The target was a GOLPH3/VPS74 family protein from Janibacter melonis, or possibly one domain of it: MRTTDELFLLLTTDDGRLEGMSQRGFGLTASLLADLVEAGRLHLSDDRDPKAHLVDSSPTGDPVLDHGVLRLVQKRPGTRLSSLVADRKLNPEPLVVVRLQGAGVVGHEPKRMLGLVPDRYPTLDPGPEAHVRSRLAAVLAGAQAPSRGDATILSVLQGLGVAHRVLKAEAAGGSS

The starting design was a minibinder of 65 residues: MKKNDDKLTDDEKIDRVADMLFTQHQFQKMAKKFEKKKKKKGKDKKLEKDFFKLFLKFFLFFFKK

The predicted pose of the binder on its target:
């Protein structure tokens, strides 16, 4: 799974309720941008208000990352990183959901009652989220160094202000 | 008045996420600078882990507040 997929699962409850729409979008977009930097597609300037440059527009072969590349081709070079985090057209959630549904990880309960009952994505296979949470618990306890993906997840959850809630059980293992 | 992370505005979340992502990126660049030196000896993994351990200590400081 990609970091975007893992982050989506952490932002979804077991009964398929989602964290708030805006903050999911900011988080998933940020994790996409981090993956594009790692994949050599995006470069960040070294200043206090970093700017982003698409330095390679070639396909990665990953539909979520390639969605990001295609959107970034349309952006001015040197767009502020914060502006990209806020760009709703970068938000990969629809593609992440399609991928997780295709893998049998989540289901889909369509919205009903004119939107009073929102779309839900209940967990069908709890294994992937359980593996992510076990890995992050080891990282937070100091038993394992964080990977790049772990650092991205922790950075995003902390930036959104939800890390204490989302990772409550995982953080409690070494100190309460 | 204490600030609860759950009550941040969207603009505050955007700025914080961008800042944290850039901070993580800077730690990663530091680790990569030592990668050239790491090719010579097996201790390269230890140096990269030391930079990510520093990141984790920084994160835990904010996480537990």
């Amino acid at each position: 799974m990609r970091t975007t997929d893992e982050l989506f699962l952490l932002l979804t409850t077991d009964d398929g309720r989602l964290e708030g729409m805006s903050q999911r979008g900011f988080g998933l977009t940020a994790s996409l941008l981090a993956d594009l930097v790692e994949a050599g597609r995006l470069h960040l300037s070294d200043d206090r208000d970093p700017k982003a440059h698409l330095v390679d527009s070639s396909p990665t072969g990953d539909p979520v990352l390639d969605h990001g590349v295609l959107r970034l081709v349309q952006k001015r070079p040197g767009t502020r990183l914060s502006s990209l985090v806020a760009d709703r057209k970068l938000n990969p959630e629809p593609l992440v959901v399609v991928r997780l549904q295709g893998a049998g990880v989540v289901g889909h309960e369509p919205k009903r009652m004119l939107g009073l009952v929102p779309d839900r994505y209940p967990t069908l296979d709890p294994g992937p989220e359980a593996h992510v949470r076990s890995r992050l618990a080891a990282v937070l306890a100091g038993a394992q160094a964080p990977s790049r993906g772990d650092a991205t997840i922790l950075s995003v959850l902390q930036g959104l202000g939800v890390a204490h809630r989302v990772l409550k059980a995982e953080a409690a293992g070494g100190s309460s | 008045m204490k600030k609860n992370d759950d009550k941040l505005t969207d603009d505050e979340k955007i700025d914080r996420v961008a800042d944290m992502l850039f901070t993580q990126h800077q730690f990663q660049k530091m680790a990569k600078k030592f990668e050239k030196k790491k090719k010579k000896k097996g201790k390269d993994k230890k140096l990269e882990k030391d930079f990510f351990k520093l990141f984790l200590k920084f994160f835990l400081f904010f996480f537990k507040k």

All structures and binding effects described here were computed, and none was measured.

The binder met the site with two helices. In helix 1, I14, V17, A18 and L21 covered a largely nonpolar surface that included target F26, A30, L81, V85 and L160, while binder F22 and K29 reached a charged target loop running from D46 to P50. Helix 2 laid F52, F55, L56, F59 and F63 against target residues between V139 and A171. Each candidate was built from and compared with the template, the best design up to that point.

The first candidate carried D10N and ranked about level with the template. In helix 1, aspartate and asparagine both rested against target F26. They are similar in size, so this contact probably did not depend on the negative charge. The template kept D10.

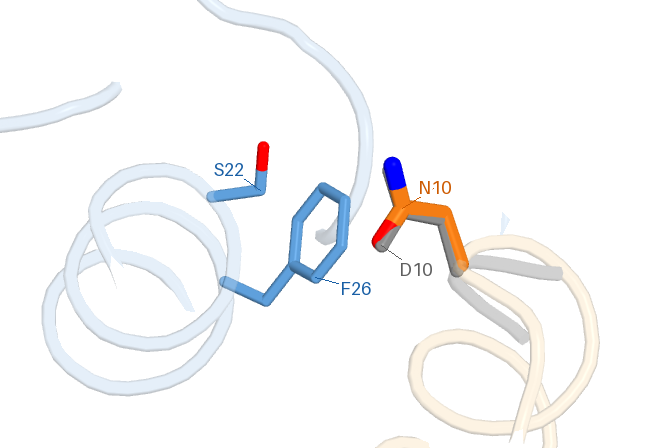
D10N near target S22 and F26, with the old side chain in gray, the new one in orange and target residues in blue. In every panel, a dashed line is a polar contact in that particular model; the text counts only contacts that most of the models share.

With V17T+F55Y, predicted affinity was essentially unchanged. Threonine in helix 1 kept valine's contact with target V85 but not those with G159 and L160. Tyrosine in helix 2 stayed against target A151 and also reached P146, while binder F59 and F63 lost some contacts. Gains and losses may have cancelled, and neither substitution was adopted.

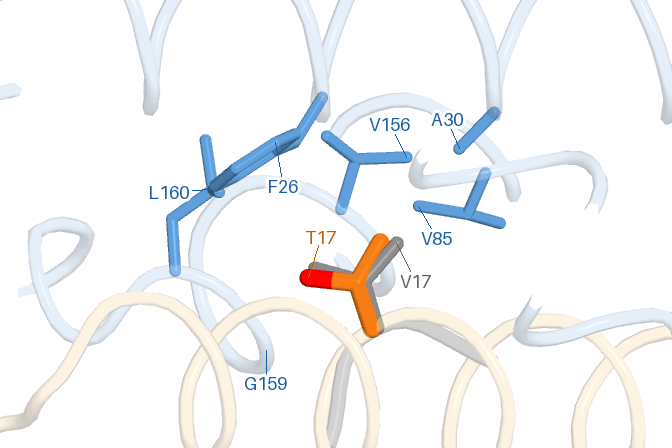
V17T among target F26, A30, V85, V156, G159 and L160.

The pair L21W+F63R ranked far lower. In the template, L21 in helix 1 lay against target A30 and L81, and F63 in helix 2 against target A163, H164 and A171. The candidate could not be placed reliably on the target, so its contacts were unknown. Tryptophan may have been too bulky, or arginine poorly suited to replace a nonpolar ring, but the effects could not be separated.

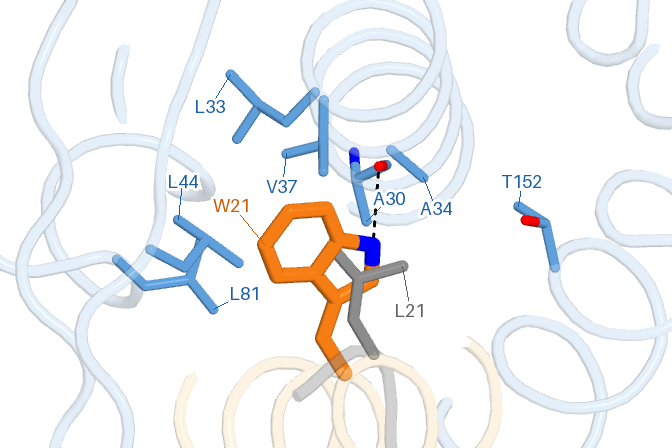
L21W with target A30, L33, A34, V37, L44, L81 and T152.

A candidate with A18V+F22Y, both in helix 1, was predicted to bind more tightly. Valine retained alanine's contacts with target L81 and S82 and extended to D49. Phenylalanine had touched only target P50, whereas tyrosine also met D47 and R48 and hydrogen-bonded to the backbone of D46. Elsewhere, binder D19 formed a salt bridge with target R48, and binder Q24 gained hydrogen bonds to target T152 and S155, although binder D5, V17 and L21 gave up some packing. A larger nonpolar group and an added hydroxyl appeared, together, to engage the charged loop more fully. Both entered the template.

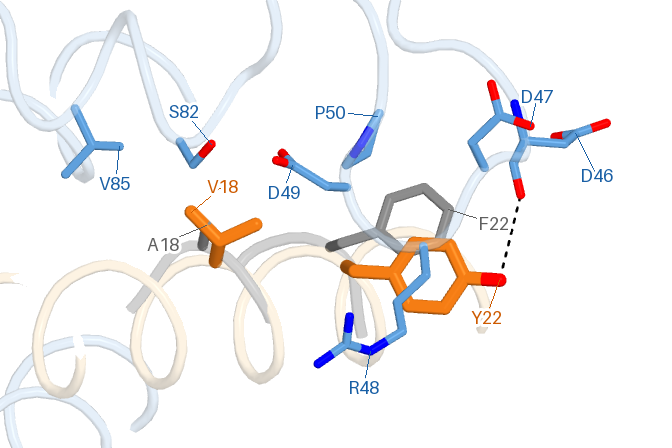
F22Y and A18V beside target D46, D47, R48, D49, P50, S82 and V85.

The modelled interface deteriorated with Q26K+F63Y. Glutamine in helix 1 had only grazed target D46, and lysine found no lasting partner despite that nearby negative charge. Tyrosine at the end of helix 2 met target A163, H164 and A171, just as phenylalanine had. These contacts did not clearly explain the decline.

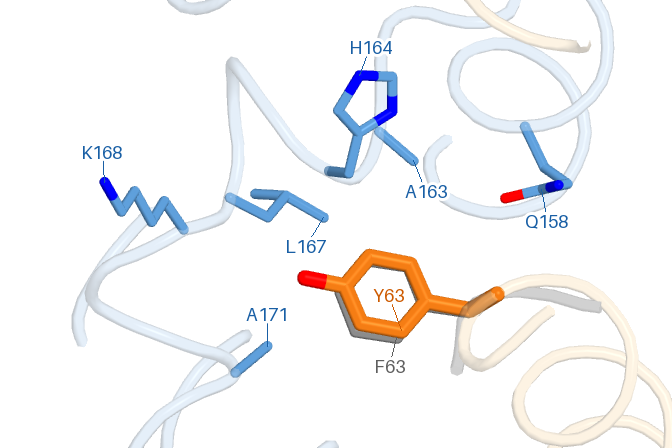
F63Y with target Q158, A163, H164, L167, K168 and A171.

Y22P ranked far worse than the template. Tyrosine had fitted along the target loop from D46 to P50, but with proline no dependable binding arrangement emerged. Proline lacks both the long aromatic side chain and the backbone amide hydrogen that a helix uses for bonding. It may therefore have removed the loop contacts and distorted helix 1 at once.

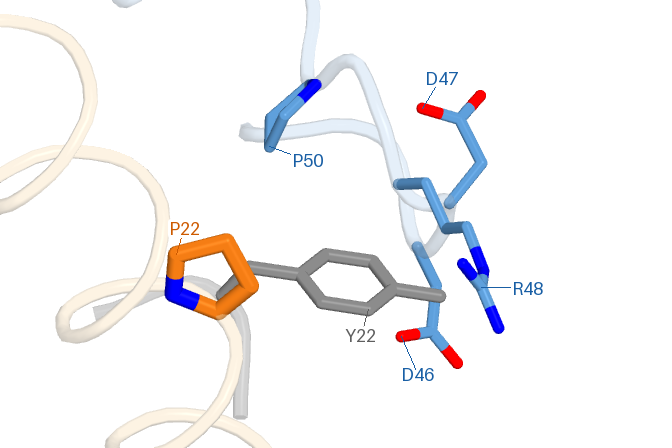
Y22P next to target D46, D47, R48 and P50.

Predicted affinity was lower for K13A+V18A. Alanine at binder position 13 touched target Q23 and F26 but could not reproduce lysine's hydrogen bond to Q23. At position 18, alanine retained target S82 and lost D49 and L81. The salt bridge from binder D19 and the hydrogen bond from binder Y22 also disappeared, and new contacts from binder L8 and D10 evidently did not compensate. This was consistent with valine supporting the hold on the loop, though the loss of lysine could also have mattered.

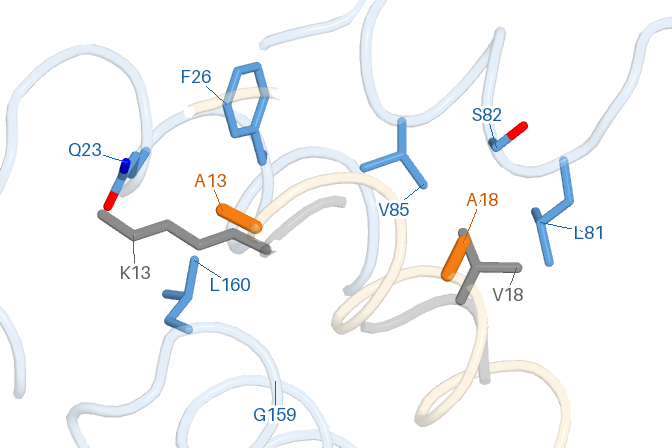
V18A and K13A with target Q23, F26, L81, S82, V85, G159 and L160.

The Y22L candidate was predicted to bind far more weakly. Leucine reached only target P50, giving up tyrosine's contacts with D47 and R48 and its hydrogen bond to D46. Binder V18 also parted from target D49, and binder D19 from target R48. Because leucine is comfortable in a helix, the results with leucine and proline together suggested that the tyrosine side chain itself mattered, probably through its reach and polar tip.

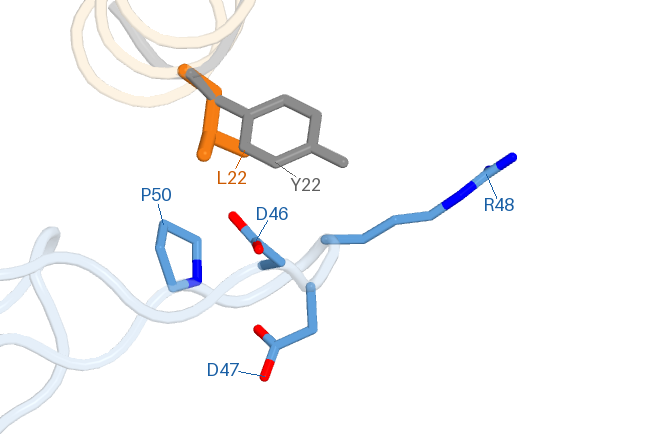
Y22L next to target D46, D47, R48 and P50.

I14L, in helix 1, ranked lower. Leucine preserved isoleucine's contacts with target F26, V85 and A86 but missed S82, and binder K13 lost its hydrogen bond to target Q23. Some packing was gained elsewhere, apparently too little to make up for this. The two side chains differ only in where they branch, so this surface seemed sensitive to shape as well as hydrophobicity.

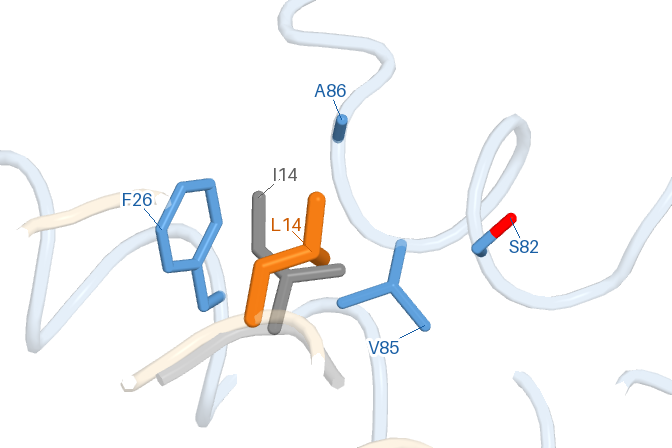
I14L among target F26, S82, V85 and A86.

With F52L, in helix 2, the modelled interface improved. Phenylalanine had lain against target P146, R148 and A151, whereas leucine followed the consecutive residues P146, S147 and R148. Binder Q24 gained a hydrogen bond to the backbone of target R148. The smaller side chain may have fitted better where the target loop enters a helix, even though binder E48 now approached the similarly charged target E38. L52 was carried forward.

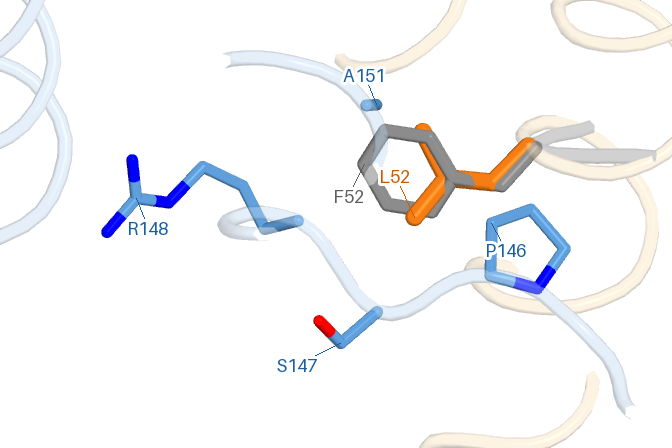
F52L beside target P146, S147, R148 and A151.

F55Y, made alone on the updated template, ranked worse. The helix 2 ring exchanged its nonpolar contact with target A151 for a hydrogen bond to S155. Meanwhile binder L52, K53 and L56 lost touch with target S147, A145 and V139, respectively, so satisfying the hydroxyl may have cost packing along the helix. In the earlier, neutral pairing with V17T, tyrosine had kept target A151, which suggested that its effect depended on the surrounding sequence.

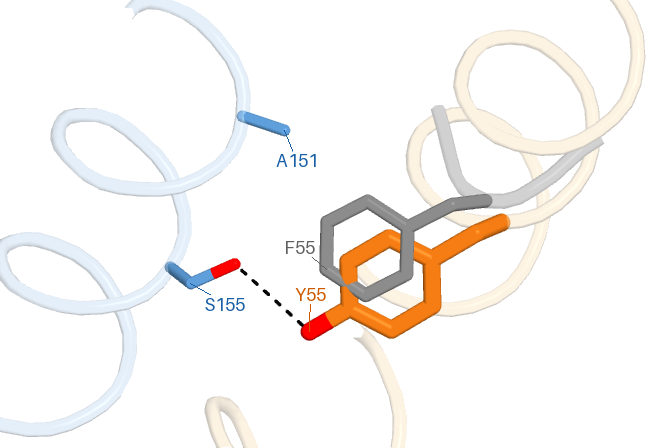
F55Y near target A151 and S155.

Predicted affinity was higher with Q28L, in helix 1. Leucine gave up glutamine's hydrogen bond to target E38 but remained against target R148, whose side chain offers a nonpolar stem below its charged end. Binder E48 now formed a salt bridge with that arginine and was no longer close to target E38, while binder Q24 lost its bond to the arginine's backbone. The benefit was plausibly indirect, with a neighboring repulsion replaced by an attraction. This candidate became the template.

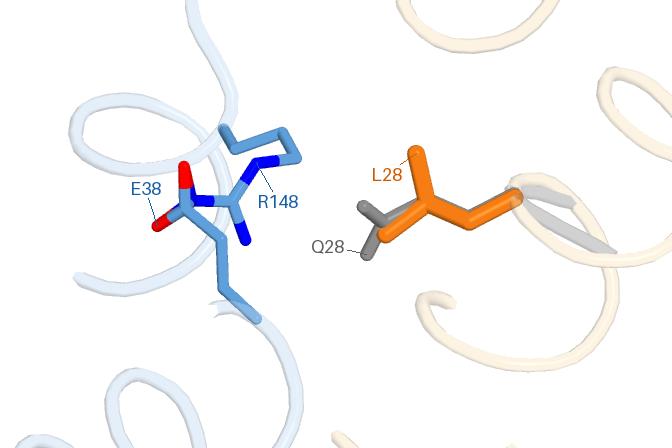
Q28L with target E38 and R148.

At the same position, L28F was predicted to bind more weakly. Phenylalanine contacted target R148 as leucine had, and binder D10 even gained a hydrogen bond to target S22, so the contacts left the result unexplained. Taken with the glutamine result, it suggested a preference here for a nonpolar side chain of moderate size.

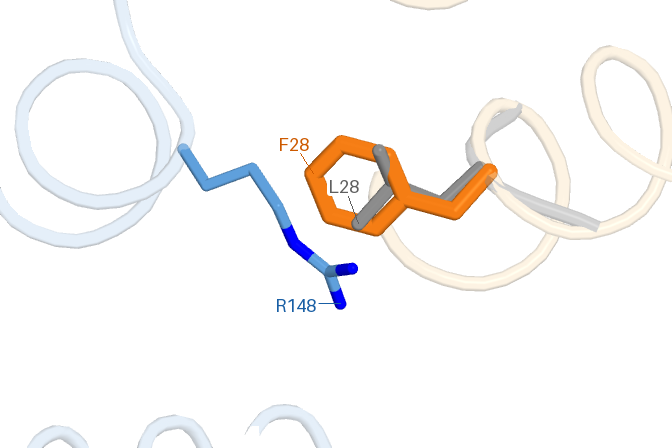
L28F beside target R148.

F62A made little difference to the ranking. Near the end of helix 2, phenylalanine had only brushed target Q158 and H164, and alanine kept a marginal contact with Q158. Binder D6 gained a salt bridge with target R165, and binder F59 reached target L140. The ring appeared dispensable, but removing it brought no clear advantage, and the template kept F62.

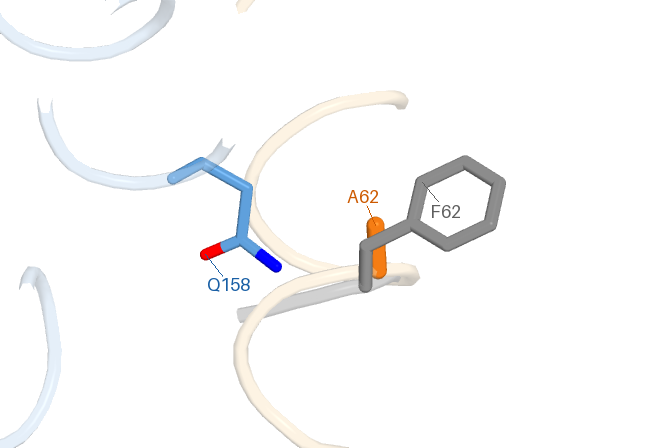
F62A near target Q158.

The combination L21R+L52F ranked far lower. Binder L21 had sat against target A30, and binder L52 along target P146 to R148, but the candidate yielded no trustworthy model of the complex. Phenylalanine at position 52 had been compatible with a defined interface in earlier templates. Suspicion therefore fell mainly on arginine, which would bring a charge onto a nonpolar surface, although L21R was never tested alone.

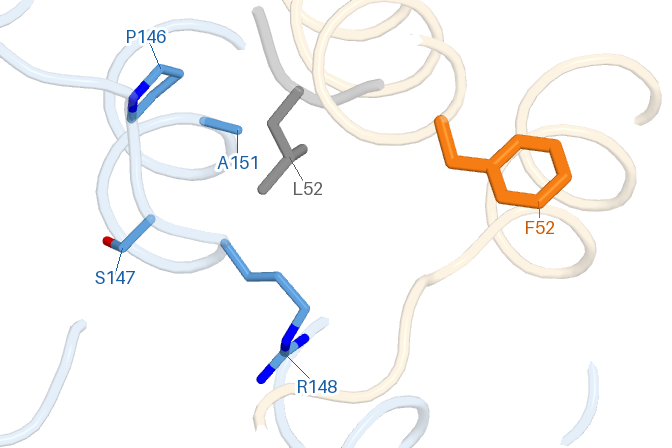
L52F, with the candidate laid onto the template's pose, beside target P146, S147, R148 and A151.

The best design overall carried A18V+F22Y+Q28L+F52L. It ranked far higher than the starting design, and its interface was predicted with confidence.

Its sequence was: MKKNDDKLTDDEKIDRVVDMLYTQHQFLKMAKKFEKKKKKKGKDKKLEKDFLKLFLKFFLFFFKK

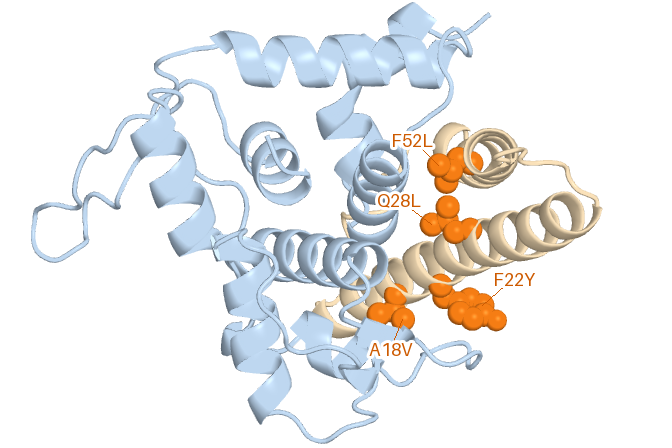
The whole final complex, with the target in pale blue, the binder in pale orange and the side chains that differ from the start as orange spheres.

Against this target, the predictions favored a helix 1 with closely fitted nonpolar side chains: isoleucine at 14 against target F26 and V85, valine at 18 against target L81 and S82, and leucine at 21 against target A30. At the charged loop they favored tyrosine at 22, introduced together with V18 and accompanied by a salt bridge from binder D19 to target R48. The tyrosine still lay along the loop in the final model, although its hydrogen bond to target D46 was no longer evident. Binder K13, R16, Q24 and K29 supplied further polar links. Around target R148, leucine was preferred at both 28 and 52, with binder E48 providing the opposite charge, while F55, L56, F59 and F63 completed the nonpolar face of helix 2.

The predictions tolerated asparagine at binder position 10 and alanine at 62. They strongly disfavored proline or leucine at 22, as well as the pairs that put tryptophan or arginine at 21. They also argued against leucine at 14, phenylalanine at 28 or 52, and a hydroxyl at 55 where its hydrogen bond came at the expense of neighboring packing.